# Side-chain swaps in a minibinder for a MarR family regulator

The surface this binder covers is part helix and part strand, with greasy patches set among polar and positively charged side chains. It belongs to a bacterial MarR family EPS-associated transcriptional regulator, and the 66-residue minibinder meets it with two helices and the loop between them.

Target sequence: MSASAEESSLRVLRLLEKNPQLTQRELAVELGVSLGKANYCVQALLTKGFIKLQNFRGSNNKLAYAYLLTPSGIAAKSNLALSFLQIKMAEYERLRAEIELLQRETGVVALHGGVVNQMDVT

Starting binder: SVEEVLRDMRNNEELYAILVEQAREEYRESGEMSPEELQEMLAALRKQYEENKADFEKELAEELAQ

The two are predicted to dock like this:
């Protein structure tokens, strides 16, 4: 299972939690992915029982539908968010270390955030 | 690729079937939906399915032209 597939599932769950009325096409636009990929993600979440279809009547009295997160879907969203947070923290630390290395190599220091200016380095 | 578009078209069919069954299940279980409301919901699902299907058919034609 790729991290990309888990990230896509998390992003879909987030979008649906905020905007349950999103269509598959609208999800594809919001995610920046093809309609086929958005459909696959929605199908997977439905099959796993993480979301379900619910009807509702809108303000114009027209019947519409929404994708609601189930209790297992809410739990899955939380678990995915925790997993992805760990991945992002590792990426942040790696990037921070690379920036620090480059700063030492070039003599450039950040002037904000309390970093000492290297005016006298020889 | 042609194979990816054909897979997307099959997945579109399967998703539509799942959504229709869930709508019918809600009608059977809740008792809050009238037959007319069910038909409106099914029509909305059908319209979305047909629009997405048309997009995939256009993509297929483009892939076959390459």
């Amino acid at each position: 299972m790729s991290a990309s597939a888990e990230e896509s599932s998390l992003r879909v769950l987030r979008l649906l939690e905020k905007n349950p009325q999103l269509t598959q096409r609208e999800l594809a636009v919001e995610l920046g992915v093809s309609l086929g990929k958005a459909n696959y993600c929605v199908q997977a979440l439905l099959t796993k029982g993480f979301i379900k279809l619910q009807n509702f009547r809108g303000s114009n009295n027209k019947l519409a539908y929404a994708y609601l997160l189930t209790p297992s879907g809410i739990a899955a969203k939380s678990n995915l968010a925790l997993s992805f947070l760990q991945i992002k923290m590792a990426e942040y630390e790696r990037l921070r270390a690379e920036i620090e290395l480059l700063q030492r190599e070039t003599g450039v220091v950040a002037l904000h955030g309390g970093v000492v200016n290297q005016m006298d380095v020889t | 690729s042609v194979e990816e578009v054909l897979r997307d078209m099959r997945n579109n069919e399967e998703l539509y079937a799942i959504l229709v069954e869930q709508a019918r299940e809600e009608y059977r279980e809740s008792g809050e939906m009238s037959p007319e409301e069910l038909q409106e919901m099914l029509a909305a699902l059908r319209k979305q399915y047909e629009e997405n299907k048309a997009d995939f058919e256009k993509e297929l034609a483009e892939e076959l032209a390459q």

The target's helices present Q24, R25, L35, G36, N39, Q43 and L46. Its strands supply L53, Q54, N55, Y65 and Y67, and a loop adds R57. Every structure and binding effect here, however plausible, is computed rather than measured.

Each trial makes one or two swaps in the current lead, the best design so far, and is compared with it.

## Trial 1: L19F/E26D

With L19F/E26D, predicted binding is reduced. In the starting binder's first helix, L19 rests against the target's L53, while E26 hydrogen-bonds to the target's Q54 and N55 backbone. One swap adds bulk and the other shortens reach, but no reliable bound structure emerges to separate their effects.

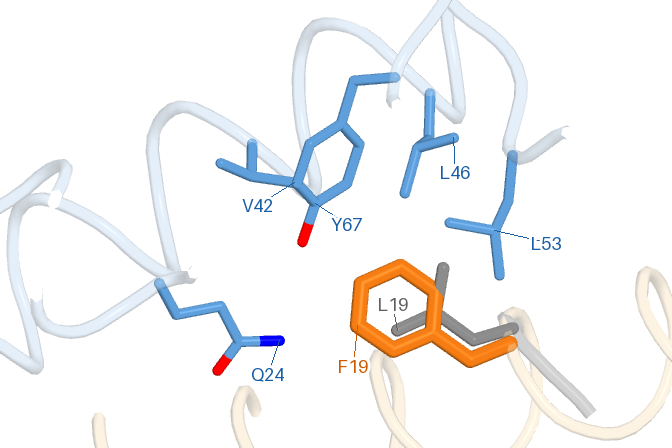
L19F near the target's Q24, L46, L53 and Y67, with the old side chain gray, the new one orange and target residues blue. Each close-up shows one of several predicted models, with close polar atoms joined by dashes; only those that persist from model to model count as bonds in the text.

## Trial 2: E37D

E37D greatly improves predicted binding. In the second helix, glutamate lies along the target's R57 and forms a salt bridge with it. Aspartate keeps just the bridge, and the binder's E40 gains a hydrogen bond to the backbone of the target's L63. The shorter acid may hold the charge pair with less flexibility to give up. This design becomes the current lead.

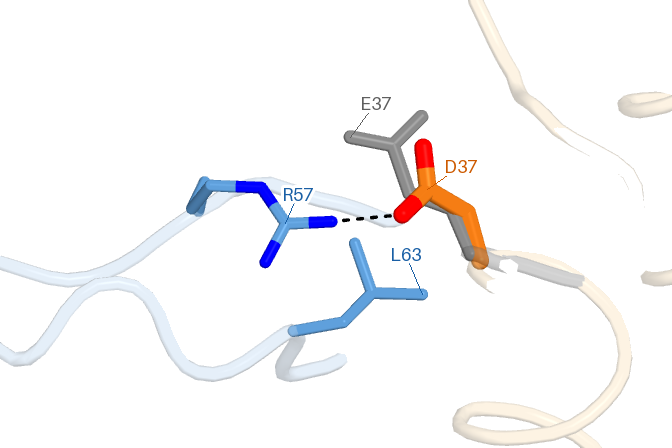
E37D with the target's R57 and L63.

## Trial 3: E26D

On its own, E26D reduces predicted binding. Glutamate touches the target's Q54 and hydrogen-bonds to the N55 backbone, whereas aspartate makes no lasting contact. One carbon shorter, it probably cannot reach the strand.

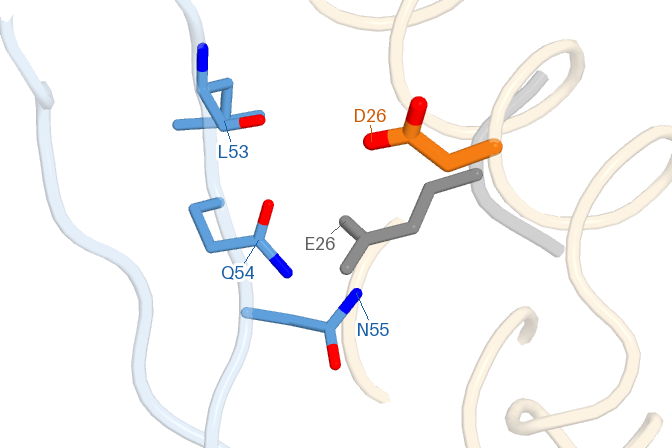
E26D beside the target's L53, Q54 and N55.

## Trial 4: D37Q/L45W

Predicted binding is sharply reduced by D37Q/L45W. Both sit in the second helix. Glutamine removes the charge that pairs with the target's R57, and tryptophan puts a large ring where leucine nestles against the target's L53 and Y65. Either could be costly, and the model finds no convincing placement for the binder.

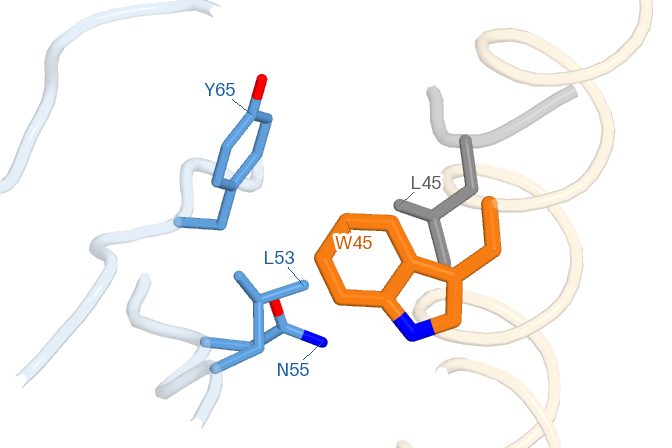
L45W near the target's L53, N55 and Y65.

## Trial 5: L19D

L19D leaves predicted binding reduced. Leucine in the current lead touches the target's L46 and L53, and aspartate trades both for a hydrogen bond to the target's Y67. That bond and a few new contacts elsewhere apparently fail to repay the lost nonpolar contact.

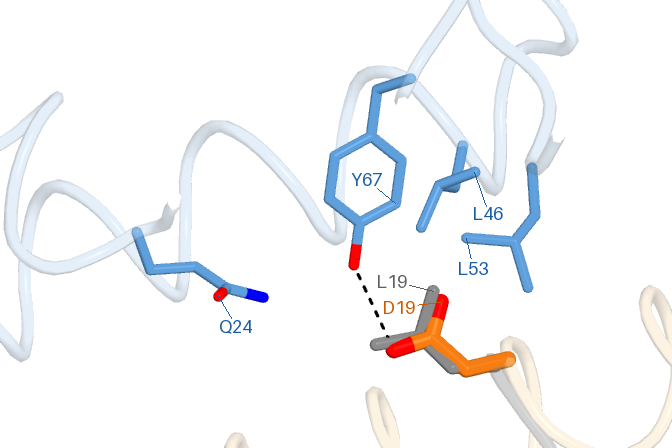
L19D among the target's Q24, L46, L53 and Y67.

## Trial 6: F56Q

F56Q brings a large reduction in predicted binding. Late in the second helix, phenylalanine covers the target's L35 and G36. Glycine has no side chain, so a flat ring can lie close to the helix there. Polar glutamine is likely a poor substitute, and no dependable complex is predicted.

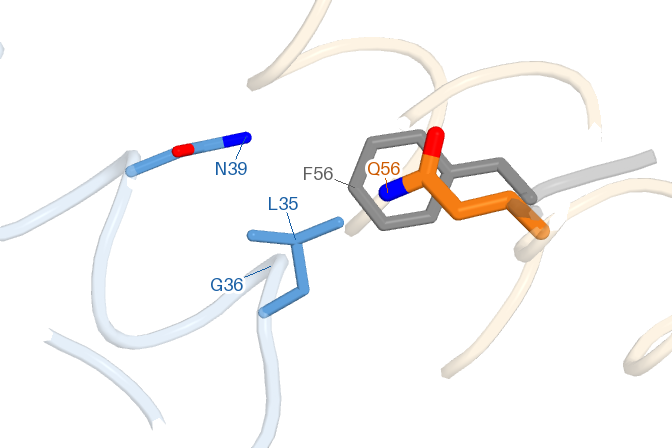
F56Q by the target's L35, G36 and N39.

## Trial 7: A23I

Predicted binding is reduced with A23I. Alanine in the first helix only grazes the target's L53. Isoleucine makes full contact, but the binder's M41 loses its own hold on L53, which suggests that the added bulk displaces a useful neighbor.

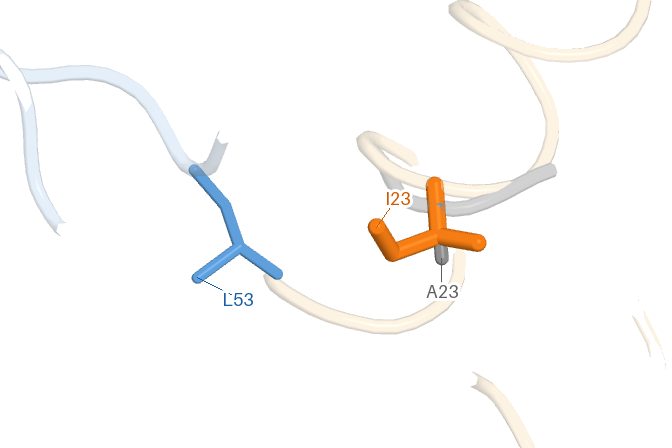
A23I next to the target's L53.

## Trial 8: L15Q

After L15Q, predicted binding is much reduced. This first-helix leucine sits against the target's Q24, N39 and Q43, and glutamine hydrogen-bonds to the first two. Other contacts shift, with the binder's I18 leaving the target's L46 and the loop residue M33 leaving the target's N55. Even among polar neighbors, leucine's shape seems worth more than the new bonds.

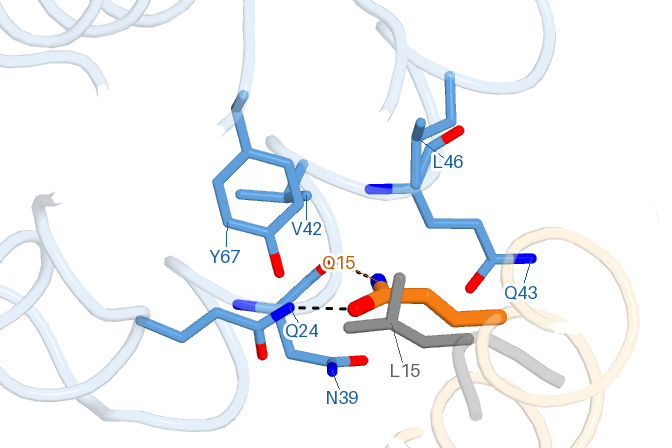
L15Q surrounded by the target's Q24, N39, V42, Q43 and L46.

## Trial 9: E14Y

E14Y leaves predicted binding essentially unchanged. In the first helix, glutamate's hydrogen bond to the target's Q43 gives way to a tyrosine resting against the same residue. The exchange appears even, and the current lead keeps E14.

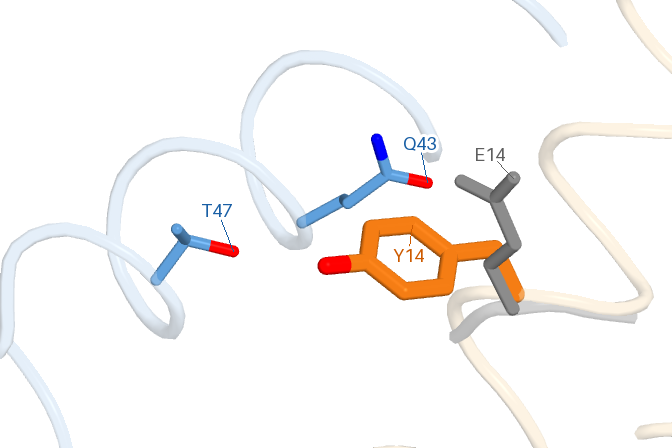
E14Y near the target's Q43 and T47.

## Trial 10: L45D

L45D reduces predicted binding severely. It replaces the leucine against the target's L53 and Y65 with a short, charged side chain, and the binder no longer settles into a credible position. The cost of burying an acid on a greasy patch is a likely cause.

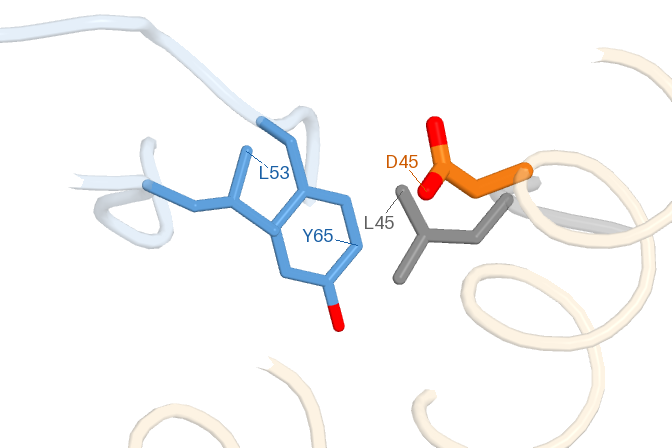
L45D facing the target's L53 and Y65.

## Trial 11: L19E/S34T

With L19E/S34T, predicted binding is improved. Glutamate gives up leucine's contact with the target's L46, but still touches L53 and hydrogen-bonds to the target's Q24 and Y67. Its extra carbon may let it combine nonpolar contact and bonding as aspartate could not.

Loop position 34 has no persistent target contact as serine or threonine. Elsewhere, the binder's N12 gains a bond to the target's N39, while E40 lets go of the target's L63. The contacts point toward E19, though neither swap is tested alone. Both enter the current lead.

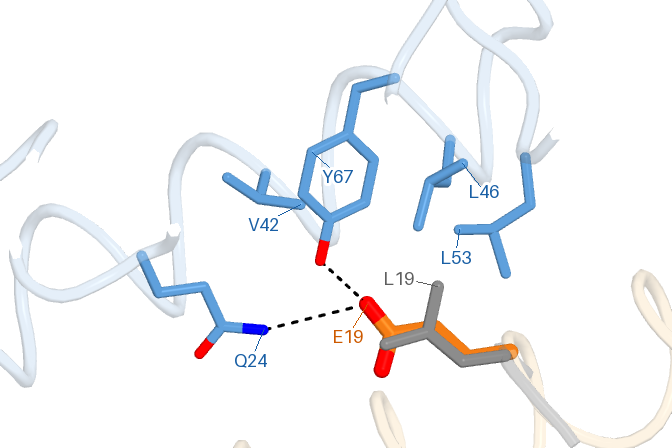
L19E among the target's Q24, L46, L53 and Y67.

## Trial 12: E40K

Predicted binding is about the same after E40K. Either side chain at this second-helix position merely brushes the target's A64, which may be why reversing the charge matters little. The swap is not kept.

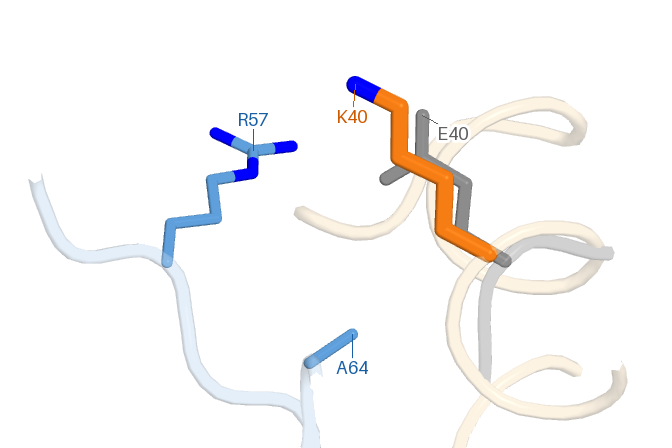
E40K near the target's R57 and A64.

## Trial 13: N12L/E26H

N12L/E26H yields no real change in predicted binding. Leucine in the first helix forfeits asparagine's hydrogen bond to the target's N39. Histidine touches the target's Q54 and hydrogen-bonds to N55, where the current lead's E26 only skims the strand. A loss and a gain may cancel, or both may be minor. Neither swap is carried forward.

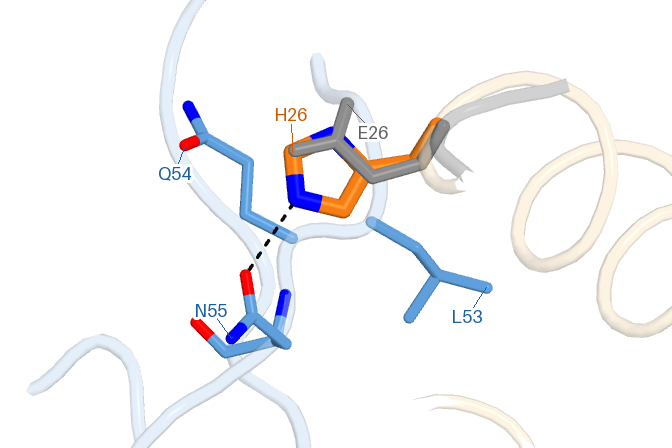
E26H alongside the target's L53, Q54 and N55.

## Trial 14: Q22I/E51D

Q22I/E51D strongly reduces predicted binding. In the first helix, isoleucine still touches the target's L53 but cannot make glutamine's hydrogen bond to its backbone, and the binder's I18 slips off the target's L46. Either acid at 51, in the second helix, hardly reaches the target's R25. Q22I is therefore the likelier cause, though it is not isolated.

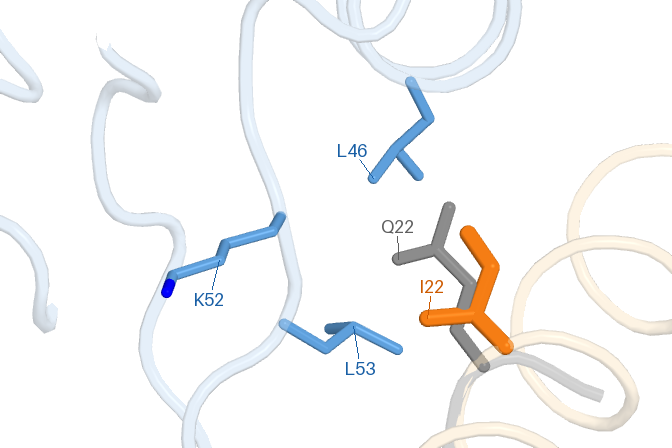
Q22I with the target's L46, K52 and L53.

## Trial 15: L45F/F56H

Predicted binding is heavily reduced with L45F/F56H. Phenylalanine at 45 keeps the target's L53 but loses Y65, and the smaller, more polar histidine at 56 comes away from the target's L35 and G36. The binder's Q48 also loses bonds to the target's Q24 backbone and Y67. With two nonpolar patches disturbed, the blame cannot be divided.

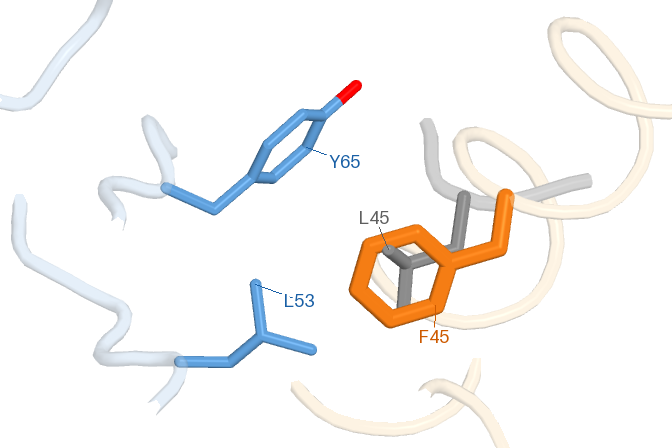
L45F by the target's L53 and Y65.

## Trial 16: E19A/D37E

For E19A/D37E, the reduction in predicted binding is large. Alanine drops the hydrogen bonds to the target's Q24 and Y67 and scarcely meets L53. Glutamate at 37 loses the salt bridge to the target's R57. Trial 2 already favored aspartate there, so alanine's share of the loss is uncertain.

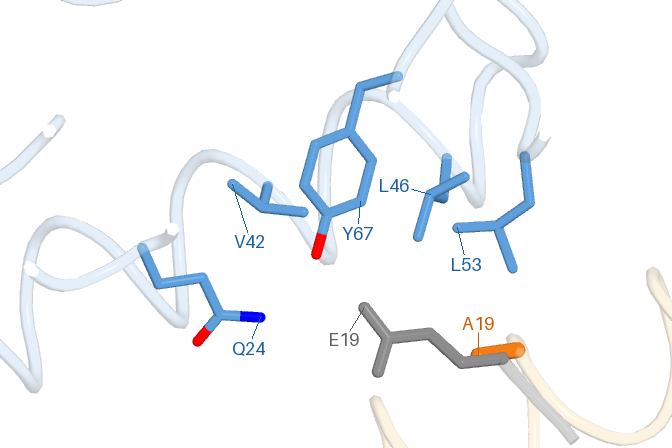
E19A amid the target's Q24, L46, L53 and Y67.

## Trial 17: F56R

F56R leaves predicted binding greatly reduced. Arginine still touches the target's L35 but no longer covers G36, and the binder's Q22 loses its close fit against the target's L53. As with glutamine, a flexible polar chain seems unable to replace the flat, greasy ring.

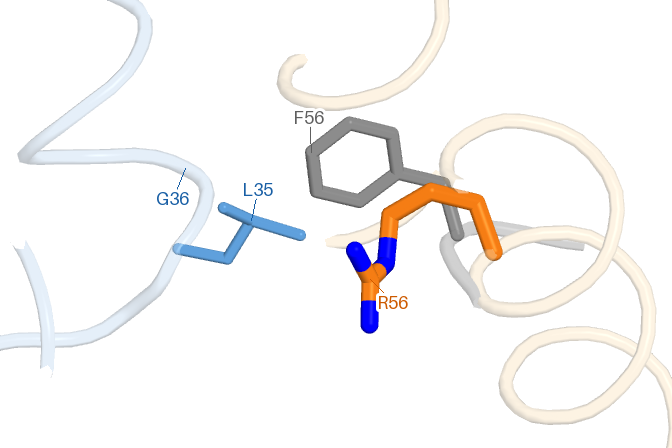
F56R beside the target's L35 and G36.

## What this target wants from a binder

The best design is that of trial 11, carrying L19E/S34T/E37D. Its predicted binding is greatly improved over the start, and its interface is modelled with confidence.

Final binder: SVEEVLRDMRNNEELYAIEVEQAREEYRESGEMTPEDLQEMLAALRKQYEENKADFEKELAEELAQ

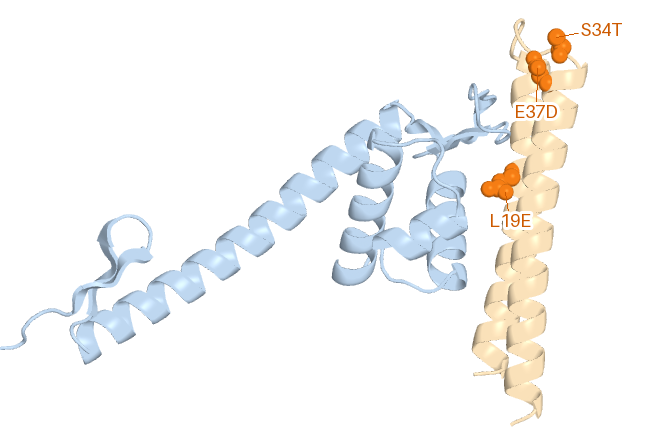
The final complex, with the target pale blue, the binder pale orange and side chains that differ from the start as orange spheres.

The predictions favor three nonpolar anchors on the binder: L15 against the target's N39, V42 and Q43, L45 against L53 and Y65, and F56 over L35 and G36. A polar or charged swap at any of them is costly. Larger rings at 45 also fare badly, though only in paired swaps.

Among polar positions, the predictions favor a precise reach. The binder's short D37 pairs with the target's R57, while the longer E19, introduced with T34, spans Q24, L53 and Y67. The binder's Q22 bond to the target's L53 backbone also looks worth keeping. Binder residues Q48, N52 and D55 add polar contacts around the target's Q24 and R25, but are never varied.

Binder positions 14 and 40 tolerate the swaps tried, as do 12 and 26 when changed together to leucine and histidine. The predictions argue against aspartate at 19 or 26, extra bulk at 23, and giving up a nonpolar anchor to gain hydrogen bonds.